Q: The target is diadenosine hexaphosphate hydrolase: MATPDFIRTLRASAGNQLLWLPGVTALVFDDEDRVLLGRRSDTGRWALIGGIPDPGEQPAACAVREVYEETAVRCVAERIVLVQALDPVRYDNGDVCQYMDTTFYCRAVGGEARVNDDESLDVGWFSLDALPDLNEFALFRIKQAMSDTVTWFDPTA

The starting binder is a nanobody, numbered sequentially along its chain: EVQLVESGGGLVQPGGSLRLSCAASGVDFSTFAAGWFRQAPGKGREFVATHPPPGSDGRTNYADSVKGRFTISRDNAGNSVYLQMNSLRAEDTAVYYCLFEDDLVPTPYGSAVYWGQGTQVTVSS

Computed backbone of the complex, before any changes:
């Protein structure tokens, strides 16, 4: 995902300091309960679709926009699967970010999945019993979406 | 600075074995998954195997084409990853790359990822 313009503006003033940012993740399912995944050029691994909301953008609108921008799939957001504060991350360029993630359950309603951005190697639909290699972030989100319709959150106080 | 040092590639006959190593330094890799990808001539980079971060509840994963023949492992500190390749076949010929990816970095927002330079494995008689 390309760095949004508003983040570049913030970095011009804040440098590498921690930025606390919103983030959205989209779990997109088709009528056969296959999940939409993208294969990232920077890691070579399959991953869920997502991104950072623009200023003023609603989280569900962001999820739908990111899915289309990366895969050409049109979808509707139906519910929130979870909300989670993630650990801080330091990138190669020295930037530090920390995200509040909102994960949406989305249903595909049109379009044919294909690579639609400059940062994806591949896009595809995967059956839940034949998932590719995925990190724990993605596996947890898929499991939550399929096992309970109640929004999950970490209860630790 | 981060450094990944790969070793163990070479020429081997069909049915033979090789052990690849990748030693990583420069940051704490305790939250990183580690793995191996390969690229044969004229083809795209292909997933081979992954190992979860040290101490996590995750499991190793393998491409179907290597299951039962290849074994991924890590040292206790998690800074080195190994690929034991047994019963090698001509189709295993490729450049093998090690990868470390921070498993806690949300992939949709970017990645903290490091790749090795690759080591050649050639399986021929």
């Amino acid at each position: 995902m390309a760095t949004p313009d508003f983040i570049r503006t913030l970095r011009a003033s804040a440098g590498n300091q921690l930025l606390w940012l919103p983030g959205v993740t989209a779990l997109v399912f088709d009528d056969e309960d296959r999940v939409l995944l993208g294969r990232r050029s920077d890691t070579g691994r399959w991953a869920l679709i997502g991104g950072i909301p623009d200023p003023g953008e609603q989280p569900a609108a962001c999820a739908v926009r990111e899915v289309y921008e990366e895969t050409a799939v049109r979808c509707v957001a139906e519910r929130i699967v979870l909300v989670q504060a993630l650990d801080p991350v330091r990138y190669d360029n020295g930037d530090v970010c920390q995200y509040m993630d909102t994960t949406f359950y989305c249903r595909a309603v049109g379009g044919e999945a294909r690579v639609n951005d400059d940062e994806s190697l591949d896009v595809g639909w995967f059956s839940l019993d034949a998932l590719p290699d995925l990190n724990e972030f993605a596996l947890f989100r898929i499991k939550q979406a399929m096992s309970d319709t109640v929004t999950w959150f970490d209860p630790t106080a | 600075e981060v450094q990944l040092v790969e070793s163990g590639g070479g020429l081997v006959q069909p049915g033979g074995s090789l052990r690849l190593s990748c030693a990583a330094s420069g940051v704490d890799f305790s939250t990183f998954a580690a793995g191996w990808f390969r690229q044969a001539p004229g083809k795209g980079r292909e997933f081979v195997a992954t190992h979860p971060p040290p101490g996590s509840d995750g499991r190793t994963n393998y491409a179907d084409s290597v299951k039962g023949r290849f074994t991924i492992s890590r040292d206790n500190a998690g800074n080195s990853v190994y690929l034991q390749m047994n019963s090698l076949r001509a189709e295993d010929t490729a450049v093998y790359y090690c990868l470390f990816e921070d498993d806690l970095v949300p992939t949709p927002y970017g990645s903290a990822v490091y790749w090795g330079q690759g080591t050649q494995v050639t399986v021929s008689s």

A: All structures described here, and all gains, losses and neutral effects, are computational estimates rather than measurements.

Q: Is binding to the target enhanced by the binder's Asp103Val + Ala112Leu variant?

A: No, predicted binding is diminished. In the starting CDR3, Asp103 hydrogen-bonds to the backbone of target Glu136, while Ala112 only grazes target Val89 and Arg90. Valine cannot make that side-chain bond, which may matter, but the variant has no reliable modelled placement and neither mutation is isolated.

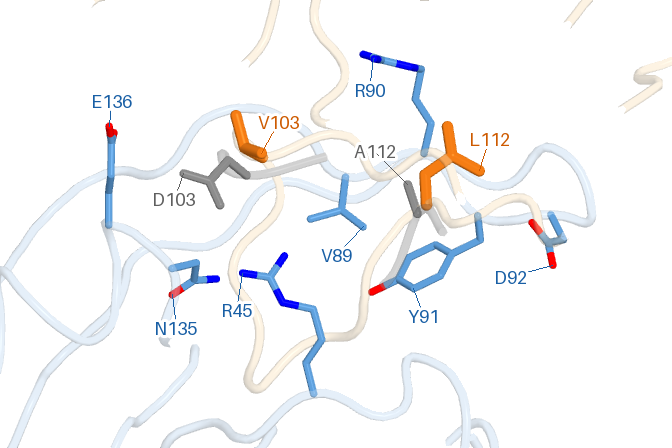
Asp103Val + Ala112Leu, with old side chains gray, new ones orange and target residues, including Val89, Arg90 and Glu136, blue. Throughout, dashed lines are the polar contacts of just the one model drawn; the text follows the consensus of the predictions, so the two can differ.

Q: If Pro53Arg were the only difference from the starting design, would binding remain the same?

A: No, it is predicted to increase. Pro53, in CDR2, has no steady partner, whereas arginine lies against target Glu136 and forms a salt bridge with it. A long, positive side chain plausibly suits this acidic helix residue. The variant becomes the running best.

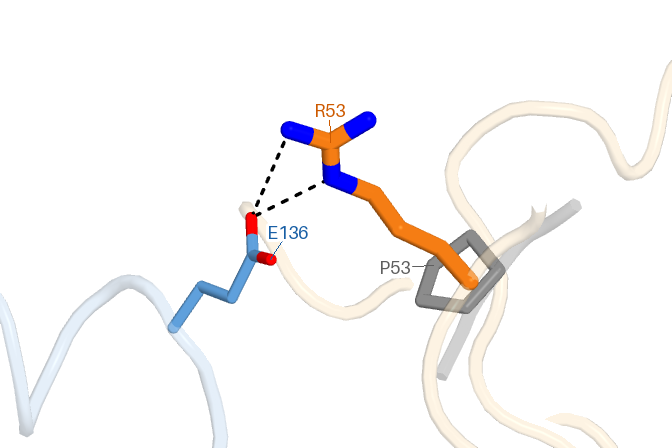
Pro53Arg beside target Glu136.

Q: How would you rate Asp103Glu + Tyr109Asn as a modification?

A: Most likely very harmful, with no dependable binding arrangement predicted. Binder Tyr109 rests against target Gly23, Val24, Gly51 and Tyr99 and hydrogen-bonds to target Asp101. Asparagine offers much less surface, while glutamate lengthens the side chain that reaches target Glu136's backbone. Either change could be responsible.

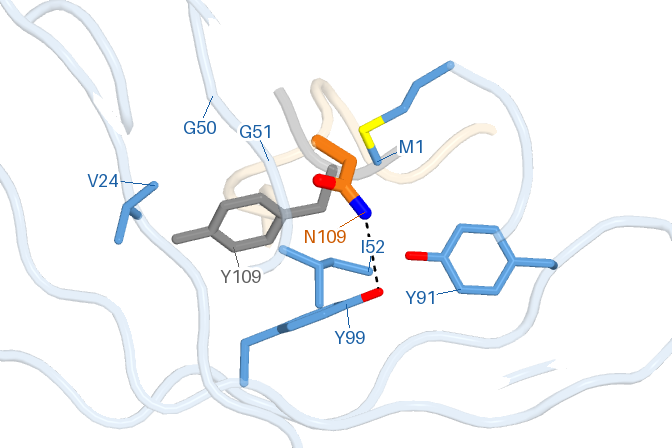
Tyr109Asn among target Val24, Gly51, Ile52 and Tyr99.

Q: What is the impact of Leu104Thr + Gly110Asn on binding strength?

A: Computed binding strength decreases. In CDR3, Leu104 leans on target Glu136, which threonine hardly reaches. Asn110 adds contacts that glycine lacks, meeting target Val89 and Tyr99 and hydrogen-bonding to target Tyr91. Framework contacts also shift, including a lost bond to target Arg39, so the cost cannot be assigned to one position.

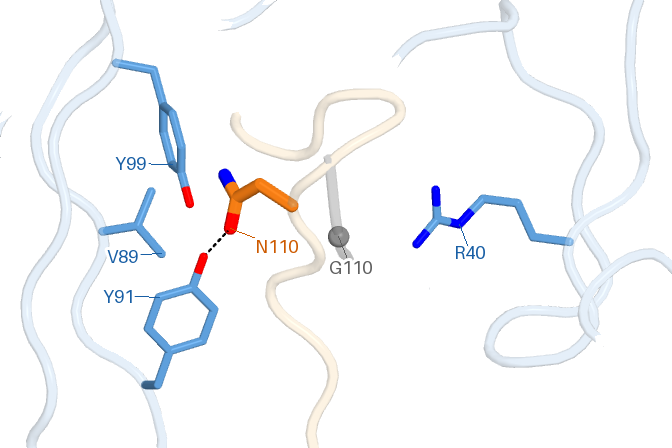
Gly110Asn near target Arg40, Val89, Tyr91 and Tyr99.

Q: Does Thr107Leu enhance binding?

A: No, modelled binding is diminished. Both residues at this CDR3 position touch target Arg40 and Ala47 and bond to that arginine through their backbone. Only threonine has a hydroxyl to hydrogen-bond to target Asn135, and losing it probably explains the decline.

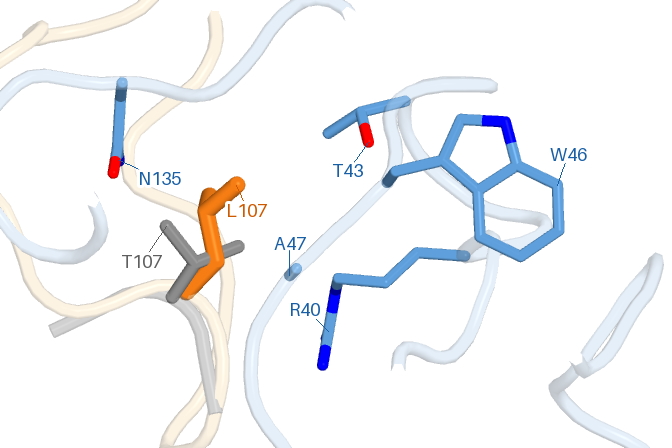
Thr107Leu with target Arg40, Ala47 and Asn135.

Q: If Asp103Asn were the only difference from the running best, would binding remain the same?

A: No, it is predicted to fall sharply. Binder Asp103 pairs its backbone with those of target Glu136 and Phe137, and its side chain also bonds to that glutamate's backbone. Asparagine is similar in size and removes a negative charge close to another, yet the variant cannot be placed with confidence. The carboxylate's hydrogen bonding may be worth more than any repulsion costs.

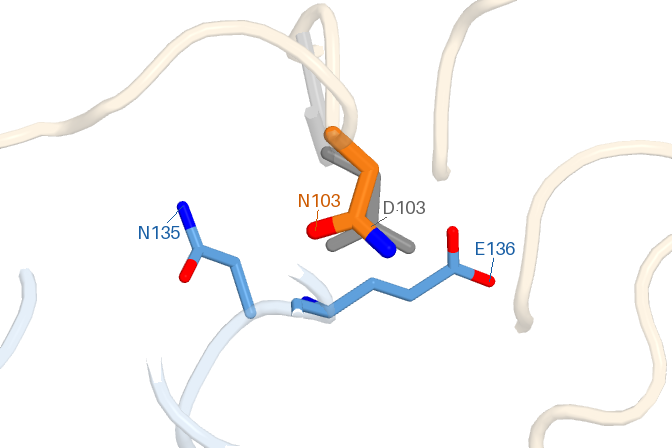
Asp103Asn next to target Asn135 and Glu136.

Q: How does Val105Leu rate?

A: Beneficial, most likely, according to the prediction. In CDR3, valine touches target Val89, and the longer leucine also reaches target Leu86 and Asp87 while keeping a backbone bond to target Asn135. Binder Pro108 gains a backbone bond to target Arg40, though binder Tyr109 loses two hydrogen bonds. The benefit could come from the added reach or from the loop settling differently. Leu105 joins Arg53 in the running best.

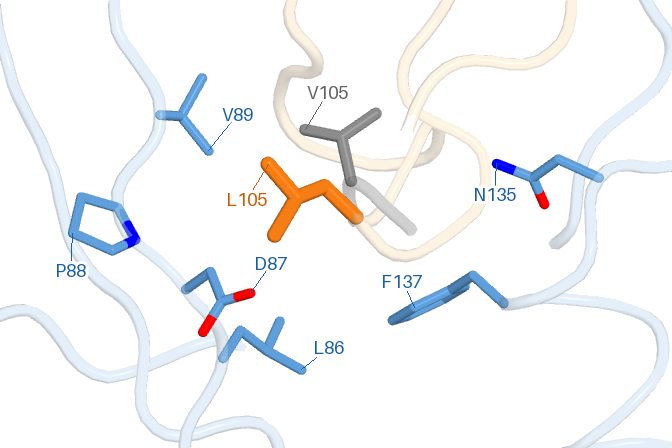
Val105Leu alongside target Leu86, Asp87, Val89 and Asn135.

Q: What does Gly58Phe + Pro108Ala do to binding strength?

A: Predicted binding strength increases greatly. Gly58, in CDR2, makes no lasting contact, but phenylalanine lies against target Glu136 and Leu139. In CDR3, alanine keeps proline's contact with target Gly50 and gives up those with target Arg40, Ile49 and Phe137. Burying the new ring is an appealing explanation, although freeing the loop from proline could also help. Both mutations are carried forward.

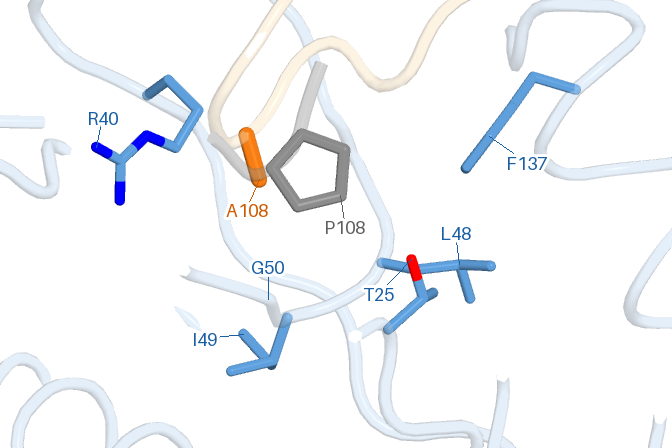
Pro108Ala amid target Arg40, Ile49, Gly50 and Phe137.

Q: Is binding enhanced by Arg53Phe + Leu105Phe?

A: No, it is expected to be greatly diminished, and no trustworthy complex emerges. Phenylalanine cannot replace binder Arg53's salt bridge to target Glu136, and a rigid ring may fit poorly where binder Leu105 meets target Val89. Their separate effects are unresolved.

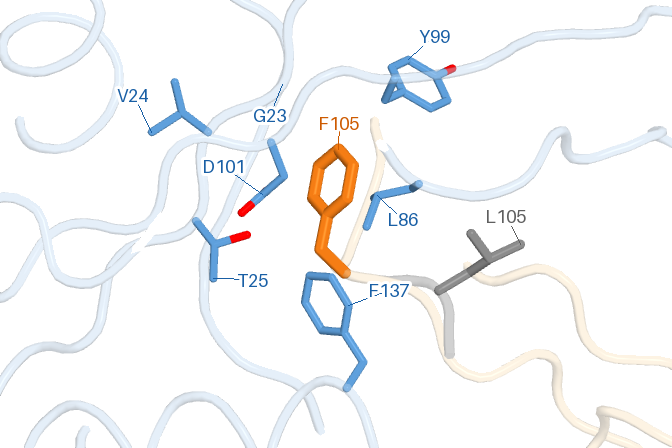
Leu105Phe, with the variant laid onto the earlier design's pose, near target Leu86, Tyr99 and Phe137.

Q: With Ser111Phe as the only change to the running best, would binding stay the same?

A: No, the prediction is a decrease. This CDR3 serine just brushes target Val89 and Tyr91, while phenylalanine sits against both and against target Tyr99. Elsewhere, binder Leu99 loses contact with target Arg45, and binder Glu101 with target Asn135. The contacts do not clearly explain the result.

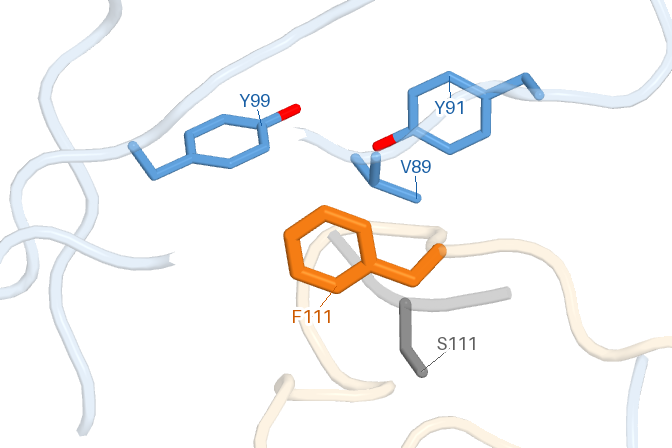
Ser111Phe facing target Val89, Tyr91 and Tyr99.

Q: How would you rate Arg53Ile?

A: Most likely very harmful to predicted binding. The salt bridge to target Glu136 disappears, and isoleucine finds no stable partner. Binder Leu104 also loses that glutamate, and binder Asp102 loses its backbone bond to target Asn135. Together with the proline comparison, this suggests that position 53 needs arginine's charge and reach.

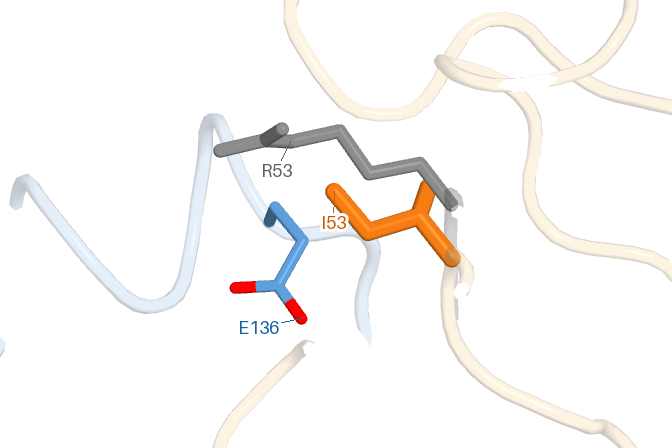
Arg53Ile near target Glu136.

Q: What impact does Leu105Gly have?

A: Computed binding strength is essentially unaffected, and the running best keeps leucine. Glycine gives up the contact with target Val89 but retains the backbone bond to target Asn135, while binder Glu101 gains a salt bridge to target Arg40. Such adjustments may compensate, so leucine's earlier advantage over valine need not mean that its packing is essential.

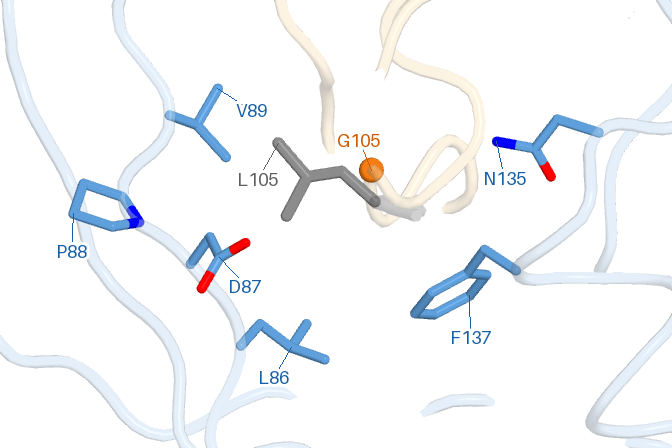
Leu105Gly with target Leu86, Val89 and Asn135.

Q: Does the Ser56Thr variant enhance binding?

A: No, predicted binding is diminished. Ser56, in CDR2, hydrogen-bonds to target Glu136, whereas threonine has no persistent target contact. It still carries a hydroxyl, but its extra methyl may keep that group from pointing toward the glutamate.

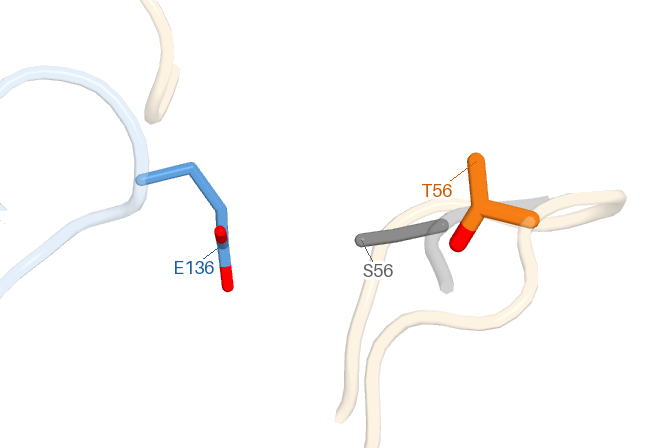
Ser56Thr beside target Glu136.

Q: If Phe29Tyr were the only difference, would binding remain the same?

A: Yes, it is expected to remain about the same. Neither ring at this CDR1 position engages the target consistently, so the added hydroxyl apparently has little to offer. A few contacts elsewhere drop away without an evident cost, and the running best keeps phenylalanine.

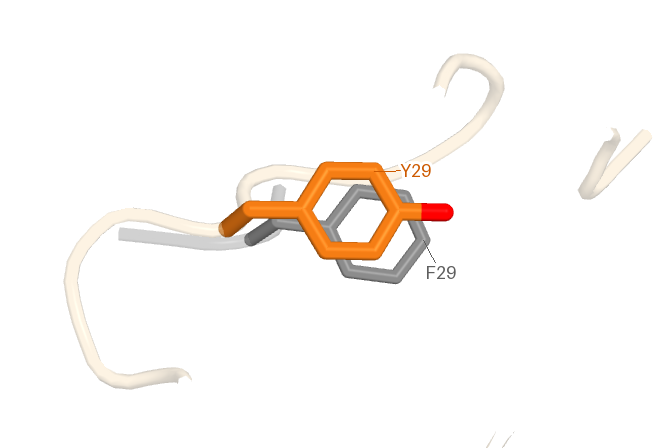
Phe29Tyr, with no target residue close enough to be drawn.

Q: How does Phe58Lys + Leu105Arg rate as a modification?

A: Harmful, most likely, by the computed estimate. Lysine retains the ring's contacts with target Glu136 and Leu139 and adds a hydrogen bond to target Leu134's backbone. Arginine keeps leucine's contacts and adds bonds to the backbones of target Asp87 and Pro88. These gains do not explain the decline; perhaps stripping water from charged groups costs more than the bonds repay.

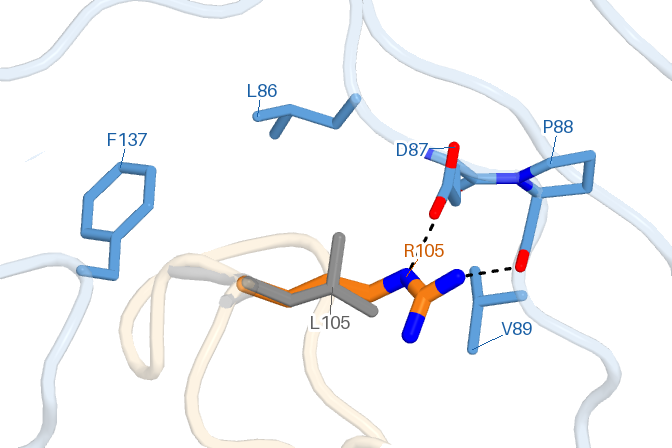
Leu105Arg alongside target Asp87, Pro88 and Val89.

Q: What is the impact of Glu101Asp + Pro106Asp?

A: Modelled binding strength decreases steeply, leaving no convincing placement. In CDR3, Glu101 forms a salt bridge with target Arg45, and Pro106 nestles against target Leu86 and Phe137. Shortening the acid may strain the bridge, and replacing proline puts a charge beside nonpolar residues. Either or both could matter.

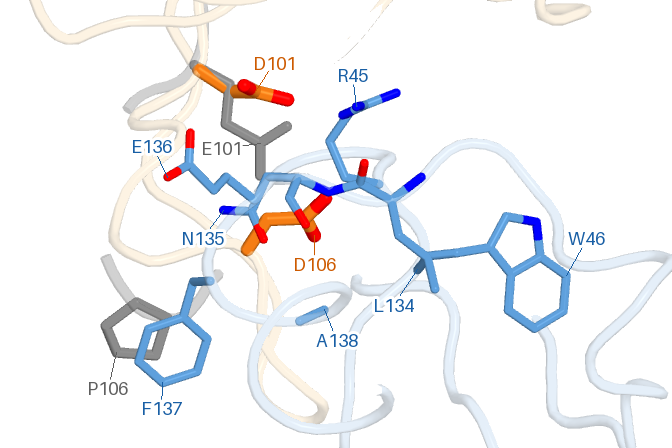
Glu101Asp + Pro106Asp, with the variant laid onto the earlier design's pose, near target Arg45, Asn135 and Phe137.

Q: Is binding enhanced by Asp103Ile?

A: No, predicted binding is greatly diminished. Isoleucine touches target Glu136 and Phe140, but aspartate's hydrogen bonds to the backbones of target Glu136 and Phe137 are gone. Other contacts rearrange, including a new salt bridge from binder Asp57 to target Lys143. As with asparagine, the likely lesson is that aspartate holds CDR3 against this helix in a way that is hard to replace.

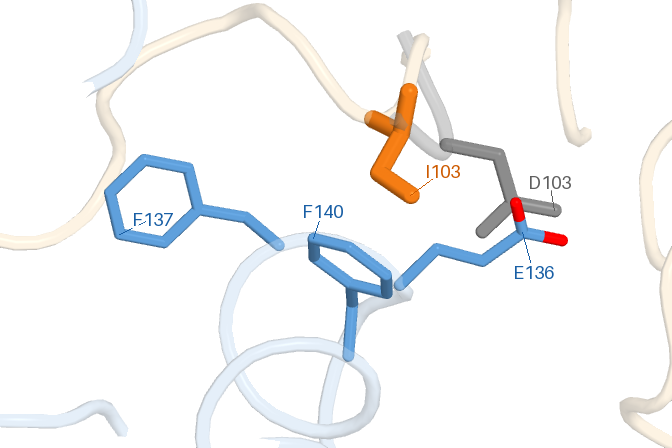
Asp103Ile, with the old binder laid onto the new pose, near target Glu136, Phe137 and Phe140.

Q: Which design is best overall?

A: The one carrying Pro53Arg + Gly58Phe + Val105Leu + Pro108Ala, which has a confidently modelled interface and far better predicted binding than the start. Its sequence is: EVQLVESGGGLVQPGGSLRLSCAASGVDFSTFAAGWFRQAPGKGREFVATHPRPGSDFRTNYADSVKGRFTISRDNAGNSVYLQMNSLRAEDTAVYYCLFEDDLLPTAYGSAVYWGQGTQVTVSS

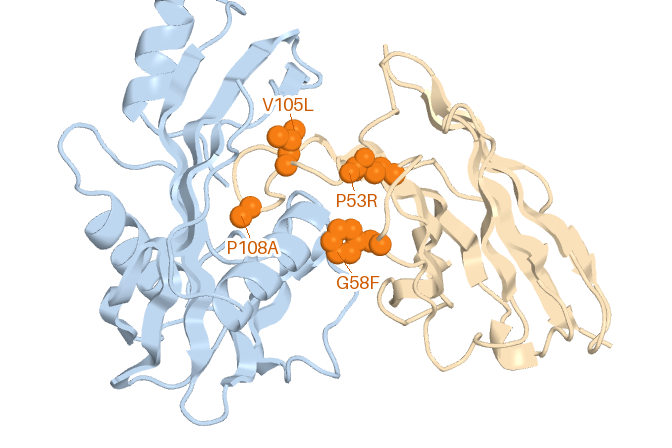
The whole final complex, with the target pale blue, the binder pale orange and side chains that differ from the start as orange spheres.

Q: What does this target want from a binder?

A: The predictions favor surrounding target Glu136 with complementary partners: binder Arg53 for a salt bridge, Ser56 for a hydrogen bond from a small side chain, and Asp103 for bonds to the helix backbone. They also favor binder Phe58 against target Glu136 and Leu139 together with Ala108, a benefit seen only as a pair.

Along CDR3, they favor a hydroxyl-bearing threonine over leucine at 107, and leucine over valine at 105, although glycine is tolerated there. Binder Glu101 pairs with target Arg45, binder Pro106 covers target Leu86 and Phe137, and binder Tyr109 combines aromatic packing with a bond to target Asp101. These three look worth keeping, though each is changed only alongside another mutation. The binder's Phe47, Thr50 and Asn61 add untested support around target Asp133.

The predictions argue against replacing binder Asp103, even conservatively, putting a hydrophobic residue at 53, or placing a large ring at 111. Extra contacts near target Val89 and Tyr91 do not by themselves improve computed binding, so preserving the polar network around target Asn135 and Glu136 comes first.